# Shaping a nanobody against a Leptospira nucleotidyltransferase domain protein

The nanobody covers a mostly helical surface on a nucleotidyltransferase domain protein from Leptospira, along with nearby loops. Everything said here about contacts and binding comes from computed structures, not from measurements.

Target, possibly one domain of the protein: MFPLSKNQILTQLKDDKAILSHFGVAQIGLFGSFVRDESNENSDIDILVEFLPEQKTFRNYMDLKIYLEDSFHRKIDLVIKDSLKVRIKDQILSEAVYAA

Starting nanobody: EVQLQASGGGLVQAGGSLRLSCAASRSLSSFLVMGWYRQAPGKQRELVASITLRGLAIYPDSVKGRFAISRDNAENTVYLQMNSLKPEDTAVYYCNTRDFSLRNFWGQGTQVTVSS

Modelled complex:
């Protein structure tokens, strides 16, 4: 099994901009264990996403999640920025690293 | 190292069809994502079709319903069926794959020219 790093994830998200735009993505970033260098081979990838206006739909969310899981061969915890509870939002935003 | 050989381009009249082929030097099961991109002169390269190993296919609105991506695992080949072609589809078409190490491989382009 090949190790997966923060930088590989961010690079691939940047390279996938056209595909991500298909799902209505405005901004996308990484947080959680991969950003904190605490990940292992079983870690889920924690992704923070903002959708374009009118593009925050159940279909776009689910299709994006499926795409990311397929393209990284990993479970994705896909979190929409504006759905975060106030209490945890500052913590997540403070550590997040955006691809584009 | 992965080699991708794209072929099947040519000159076609508007409304016509072409099928592009991308032969890979390794089994298609070694790739997480396979796709087709195109670039017209003076424009940025754009997505045309993408398919994941498990079969999720993605098309931008500009080609949805006209183009179809498919695979033949026995021949290690990815196809792009292009129907109802328009002059604005004129471009160099590139195939791309991404392996389990997230390395991206690109083929040489094949020219598609759609005349009115």
């Amino acid at each position: 099994m090949f190790p997966l790093s923060k930088n590989q994830i961010l690079t691939q998200l940047k390279d996938d901009k056209a595909i991500l735009s298909h799902f209505g993505v405005a901004q996308i970033g990484l947080f959680g264990s991969f950003v904190r260098d605490e990940s292992n081979e079983n870690s889920d990838i924690d992704i923070l996403v903002e959708f374009l206006p009118e593009q925050k739909t159940f279909r776009n969310y689910m299709d994006l999640k499926i795409y990311l899981e397929d393209s990284f061969h990993r479970k994705i915890d896909l979190v929409i920025k504006d759905s975060l509870k106030v209490r945890i939002k500052d913590q997540i935003l403070s550590e997040a690293v955006y691809a584009a | 190292e992965v080699q991708l050989q794209a072929s099947g381009g040519g000159l076609v009249q508007a409304g016509g069809s072409l099928r592009l082929s991308c032969a890979a030097s390794r089994s298609l099961s070694s790739f997480l994502v396979m796709g087709w991109y195109r670039q017209a002169p003076g424009k940025q390269r754009e997505l045309v079709a993408s398919i994941t190993l498990r079969g999720l296919a993605i098309y931008p609105d500009s080609v949805k319903g006209r183009f179809a991506i498919s695979r033949d695992n026995a021949e290690n080949t990815v196809y792009l069926q292009m129907n109802s072609l328009k002059p604005e589809d004129t471009a160099v078409y590139y195939c791309n794959t991404r392996d389990f190490s997230l390395r991206n491989f690109w083929g040489q382009g094949t020219q598609v020219t759609v005349s009115s």

Numbering is sequential along each chain and follows no antibody scheme. Residues belong to the nanobody unless marked as the target's. Each trial mutates the running best, which changes only when a variant beats it.

## CDR1 and CDR2 against the helices

Trial 1: What does Val33 to Ile do in CDR1?

Result: It comes out behind in the prediction. Valine rests against target Ser71, and the longer isoleucine also reaches target Tyr67. The added contact does not explain the setback.

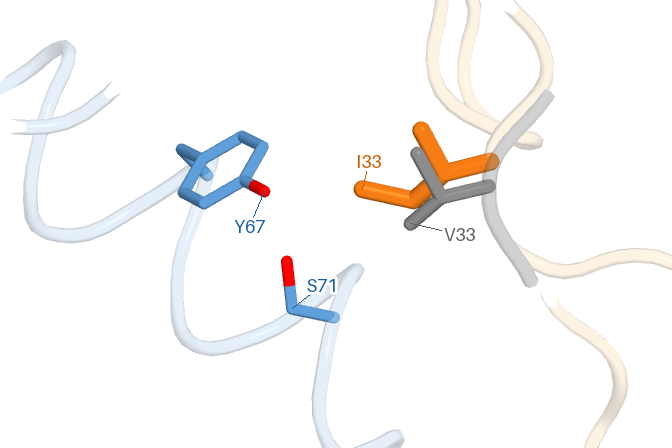
Val33 to Ile beside target Tyr67 and Ser71, with the old side chain gray, the new one orange and target residues blue. These views use one predicted model apiece and draw its polar contacts as dashes; only those that persist from model to model count as bonds in the text.

Trial 2: How does Tyr59 to Ile fare in CDR2?

Result: It is expected to enhance affinity and becomes the running best. A backbone hydrogen bond to target His22 fades to a glancing touch, while framework Leu47 gains contact with target Ala18. The benefit may come indirectly, from altered seating.

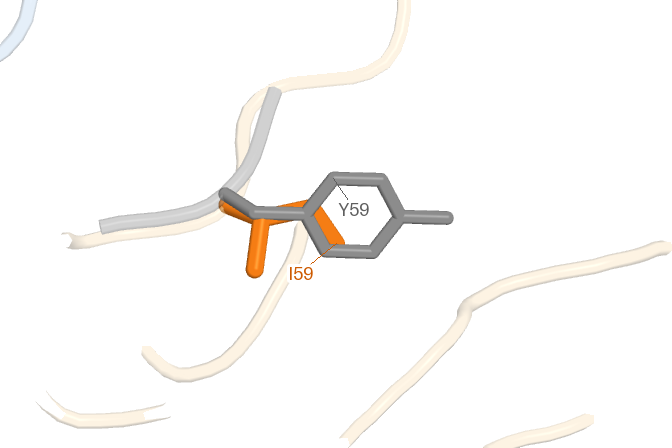
Tyr59 to Ile, with no target residue near enough to draw.

Trial 3: What follows from Val33 to Thr, Arg54 to Lys and Ile58 to Val?

Result: The predicted effect is negative. Positions 33 and 58 both lose target Tyr67, which they touch in the running best. Lys54 meets target Asp70 without arginine's salt bridge. Any of these losses could contribute.

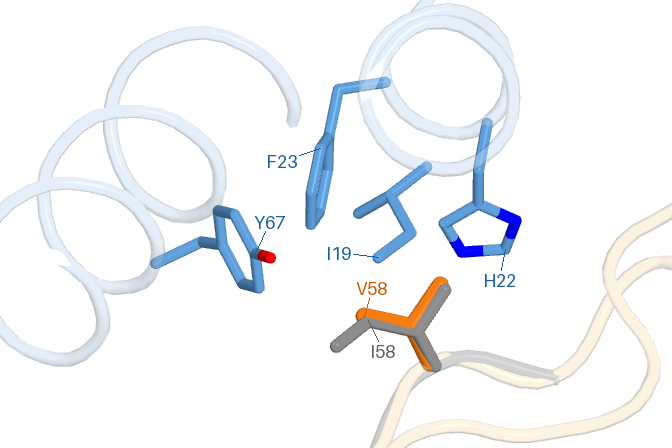
Ile58 to Val with target Ile19, His22, Phe23 and Tyr67.

Trial 4: What about Val33 to Thr alone?

Result: It is expected to reduce affinity. Threonine keeps target Ser71 but loses target Tyr67. A hydroxyl replacing a methyl probably suits that ring less well. Since isoleucine also trails, both size and polarity seem to matter.

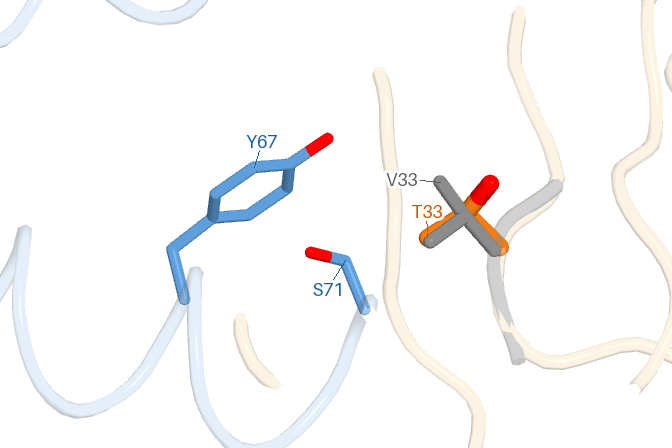
Val33 to Thr with target Tyr67 and Ser71.

## CDR2 and CDR3 across helices and loops

Trial 5: How do Arg54 to Trp and Phe100 to Ile fare?

Result: The variant is far less likely to bind, by the model. Previously, Arg54 forms a salt bridge with target Asp70 and Phe100 lies against target His73. The mutant cannot be placed reliably, so its contacts are unknown.

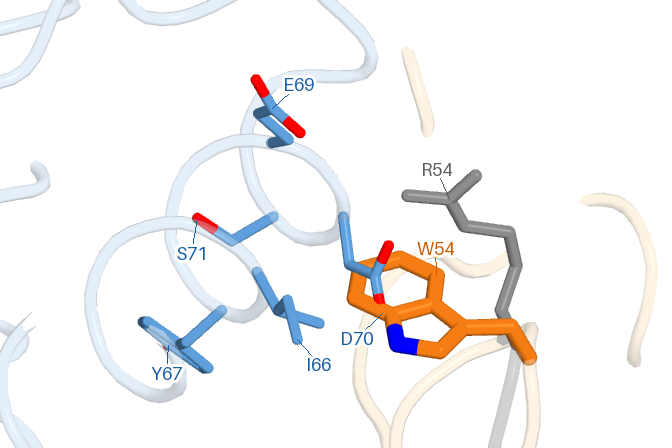
Arg54 to Trp, overlaid on the earlier pose, near target Tyr67, Glu69 and Asp70.

Trial 6: What happens with Ile58 to Val and Ile59 to Tyr?

Result: The pair comes out far behind in the prediction. The shorter Val58 retains target His22 and Phe23 but loses target Ile19 and Tyr67. Tyr59 restores the backbone bond to target His22. Thinner hydrophobic packing and the reversal of trial 2 may both contribute.

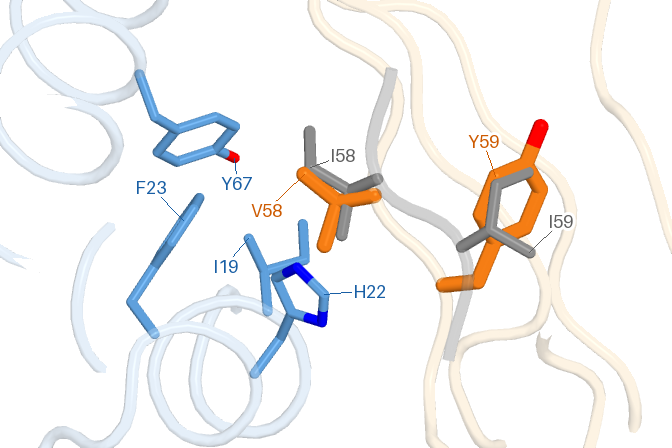
Ile58 to Val and Ile59 to Tyr with target Ile19, His22, Phe23 and Tyr67.

Trial 7: What do Ile59 to Leu and Phe100 to Gln do?

Result: Their predicted effect is negative. Leu59, like isoleucine, only grazes target His22. Gln100 leaves target His73 and merely brushes target Met1, so lost aromatic packing is a plausible cause.

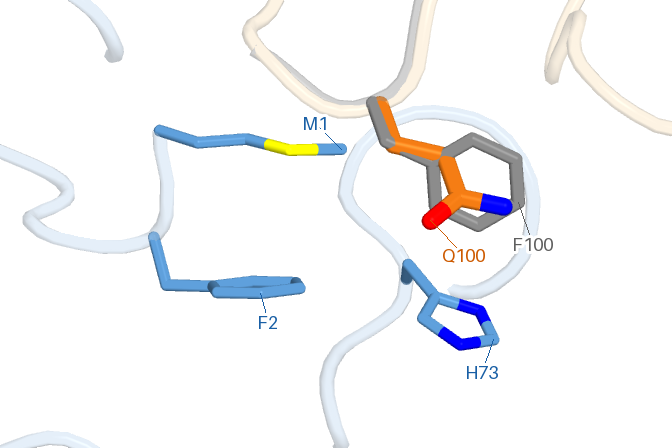
Phe100 to Gln with target Met1, Phe2 and His73.

Trial 8: What comes of Thr52 to Tyr, Ser101 to Tyr and Asn104 to Ser?

Result: They are expected to reduce affinity sharply. In the running best, Thr52 sits against target Tyr67 and hydrogen-bonds to target Asp70, Ser101 has a backbone bond to target Gln8, and Asn104 bonds to target Gln12. No dependable arrangement emerges for the variant, so crowding by Tyr52 is only a possibility.

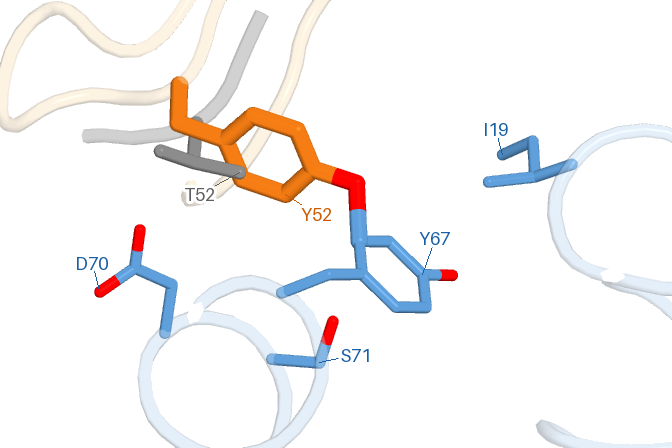
Thr52 to Tyr with target Ile19, Tyr67, Asp70 and Ser71.

Trial 9: How does the design respond to Ser50 to Asp and Arg98 to Glu?

Result: By the model, it is much less likely to bind. Ser50 only skims target Ile19, but Arg98 forms a salt bridge with target Asp16 and hydrogen-bonds to target Tyr67 and Ser71. The variant's placement is uncertain. Added negative charge near that aspartate may be repelled.

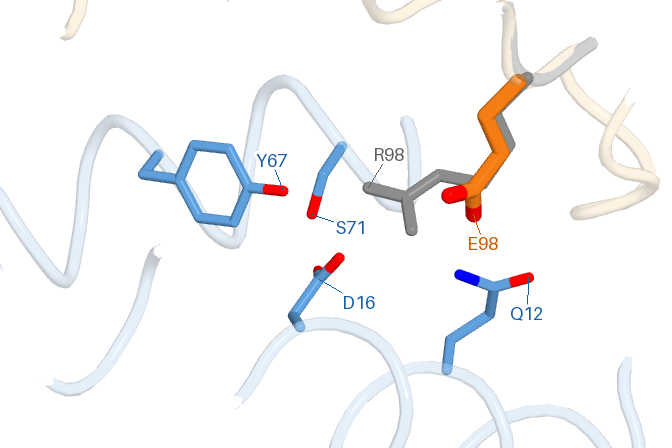
Arg98 to Glu, overlaid on the earlier pose, with target Gln12, Asp16, Tyr67 and Ser71.

## Around target Asp70

Trial 10: What is the effect of Leu32 to Tyr in CDR1?

Result: It comes out behind in the prediction. Leucine lies against target Ser71, Phe72 and His73, whereas tyrosine meets target Tyr67, Asp70 and Ser71 and hydrogen-bonds to target Gln12. Arg54 and Leu56 gain contacts, but Val33 loses target Ser71 and Thr52 loses target Asp70. The ring appears to displace its neighbors.

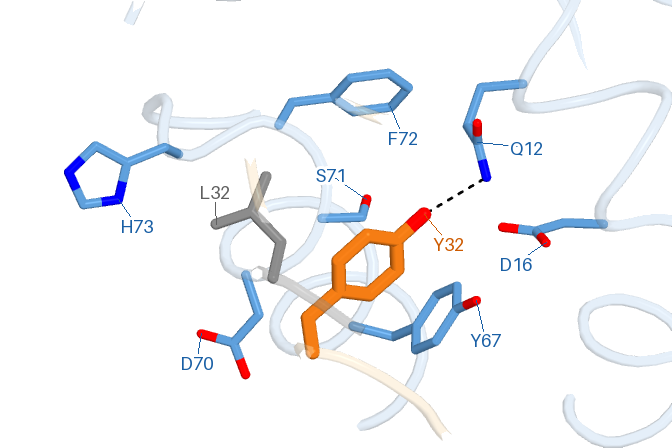
Leu32 to Tyr with target Gln12, Tyr67, Asp70, Ser71 and His73.

Trial 11: What do Arg54 to Lys, Leu56 to Phe and Ser101 to Tyr do together?

Result: The predicted effect is positive, and all are carried forward. Phe56 keeps leucine's contacts with target Ile66 and Tyr67 and adds target Phe23 and Asp63. Tyr101 reaches target Phe2 while retaining the backbone bond to target Gln8. Broader aromatic packing may outweigh losing the salt bridge from position 54 to target Asp70 and Leu47's contact with target Ala18.

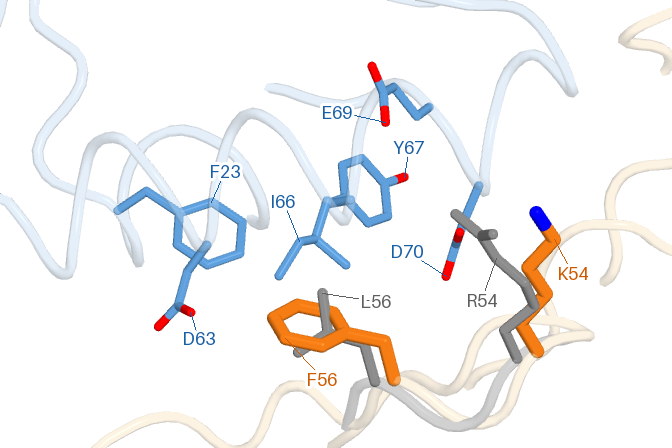
Leu56 to Phe and Arg54 to Lys with target Phe23, Asp63, Ile66, Tyr67 and Asp70.

Trial 12: Where do Lys54 to Ser and Tyr101 to Ser lead?

Result: They are expected to reduce affinity. The nanobody sits differently, with position 54 leaving target Asp70 to hydrogen-bond with target Gln12 and Asp16. Position 101 loses target Phe2 and Gln8. The larger side chains may help hold the earlier orientation.

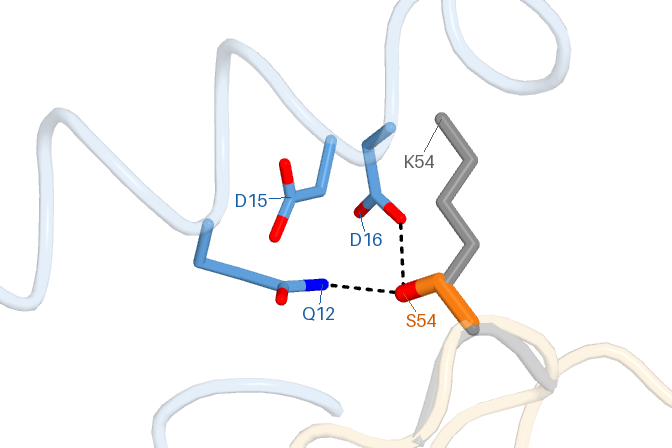
Lys54 to Ser, with the old binder overlaid on the new pose, near target Gln12, Asp15 and Asp16.

## Hydrophobic patches and their edges

Trial 13: What does Leu102 to Ala do in CDR3?

Result: The predicted effect is strongly negative. Leucine nestles against target Leu4, Gln8 and Phe72, while alanine touches target Gln12 instead. Arg98 and Asn104 also lose their hydrogen bonds to that glutamine, suggesting that leucine's bulk positions the loop.

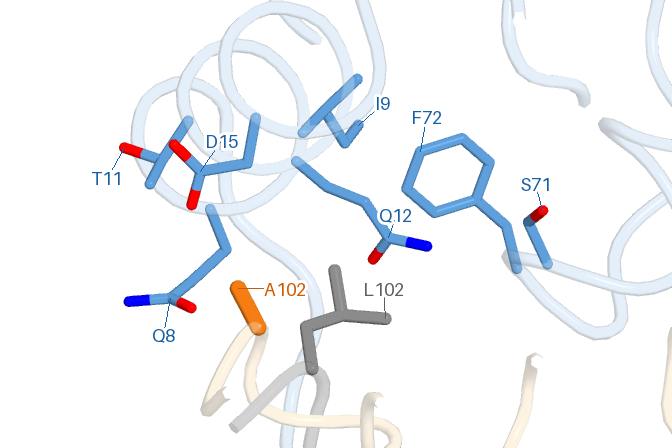
Leu102 to Ala with target Gln8, Gln12 and Phe72.

Trial 14: How does Phe56 to Asn fare?

Result: The model makes it less likely to bind. The ring's packing across target Phe23, Asp63, Ile66 and Tyr67 gives way to faint contact with target Ile66 and Asp70. Although Lys54 gains a salt bridge to target Asp70, a small polar amide seems a poor match for this largely nonpolar patch.

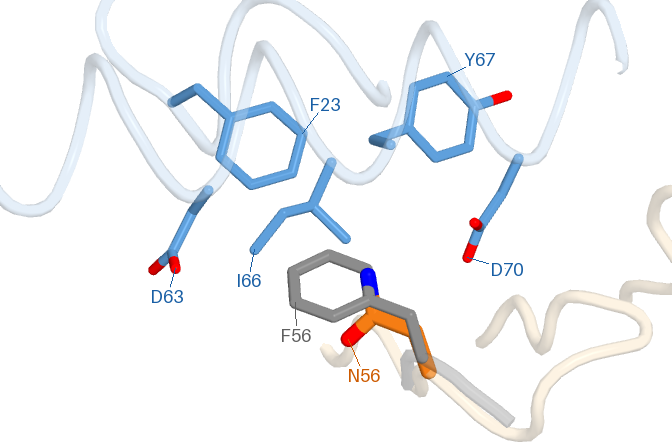
Phe56 to Asn with target Phe23, Asp63, Ile66, Tyr67 and Asp70.

Trial 15: What follows from Ser50 to Val and Ala57 to Leu in CDR2?

Result: The pair comes out ahead in the prediction and becomes the running best. Val50 settles against target Ile19, which serine hardly reaches. Position 57 has no consistent contact before or after. The nonpolar match at 50 is the likelier explanation, though neither mutation is tested alone.

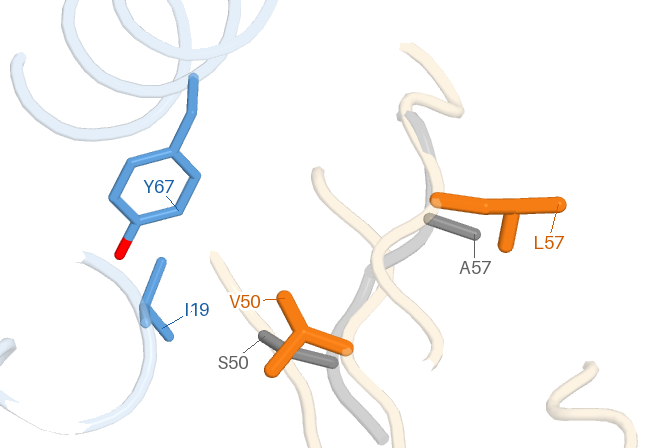
Ser50 to Val and Ala57 to Leu with target Ile19 and Tyr67.

Trial 16: What happens with Ile58 to Thr and Tyr101 to Asp?

Result: They are expected to reduce affinity greatly. Position 58 lets go of target His22, Phe23 and Tyr67, and position 101 of target Phe2. Leu102 also loses target Leu4 and Gln8. Polar replacements probably suit these aromatic surfaces poorly.

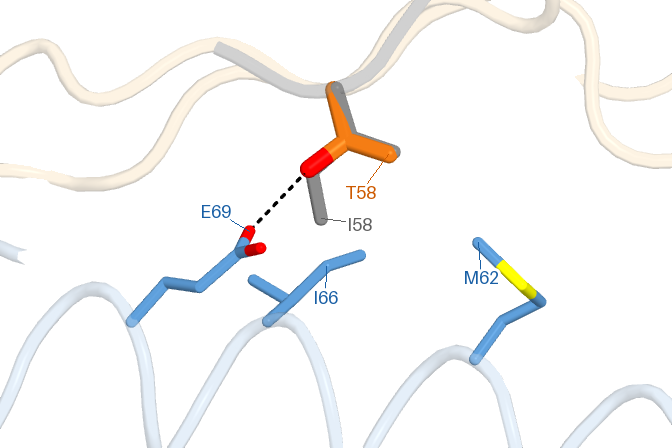
Ile58 to Thr, with the old binder overlaid on the new pose, near target Met62, Ile66 and Glu69.

Trial 17: What do Lys54 to Ile and Phe100 to Tyr do?

Result: They come out behind in the prediction. Ile54 still meets target Asp70, and Tyr100 keeps target His73 while adding target Met1. The contacts offer no clear cause, though removing a positive charge beside the aspartate may matter.

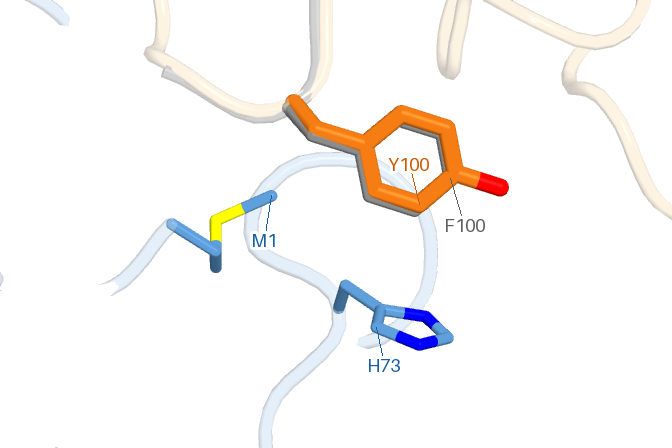
Phe100 to Tyr with target Met1 and His73.

## The whole interface

The overall best design comes from trial 15: EVQLQASGGGLVQAGGSLRLSCAASRSLSSFLVMGWYRQAPGKQRELVAVITLKGFLIIPDSVKGRFAISRDNAENTVYLQMNSLKPEDTAVYYCNTRDFYLRNFWGQGTQVTVSS

It carries Ser50 to Val, Arg54 to Lys, Leu56 to Phe, Ala57 to Leu, Tyr59 to Ile and Ser101 to Tyr. It comes out far ahead of the start in the prediction, with a confidently modelled interface.

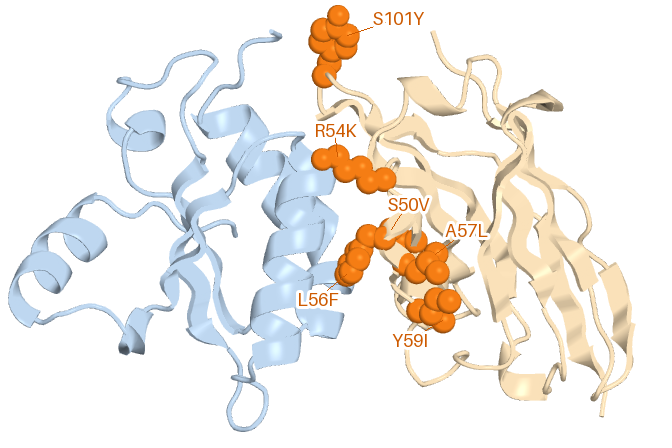
The final complex, with the target pale blue, the binder pale orange and side chains that differ from the start as orange spheres.

The predictions favor hydrophobic coverage of target Ile19, Phe23, Ile66 and Tyr67, supplied by valines at 33 and 50, phenylalanine at 56 and isoleucine at 58. They also prefer isoleucine to tyrosine at 59. In CDR3 they favor leucine at 102 against target Leu4 and Phe72 and, judging from combined mutations, Phe100 against target His73 and Tyr101 against target Phe2.

The favored designs also keep polar partners: Arg98 for target Asp16, Asn104 for target Gln12, and Thr52 plus a positive side chain at 54 for target Asp70. None of these is tested alone.

The predictions argue against extra bulk at 32 or 33, smaller or more polar side chains at 33, 56, 58 and 102, and combinations that bring acidic residues to 50, 98 or 101.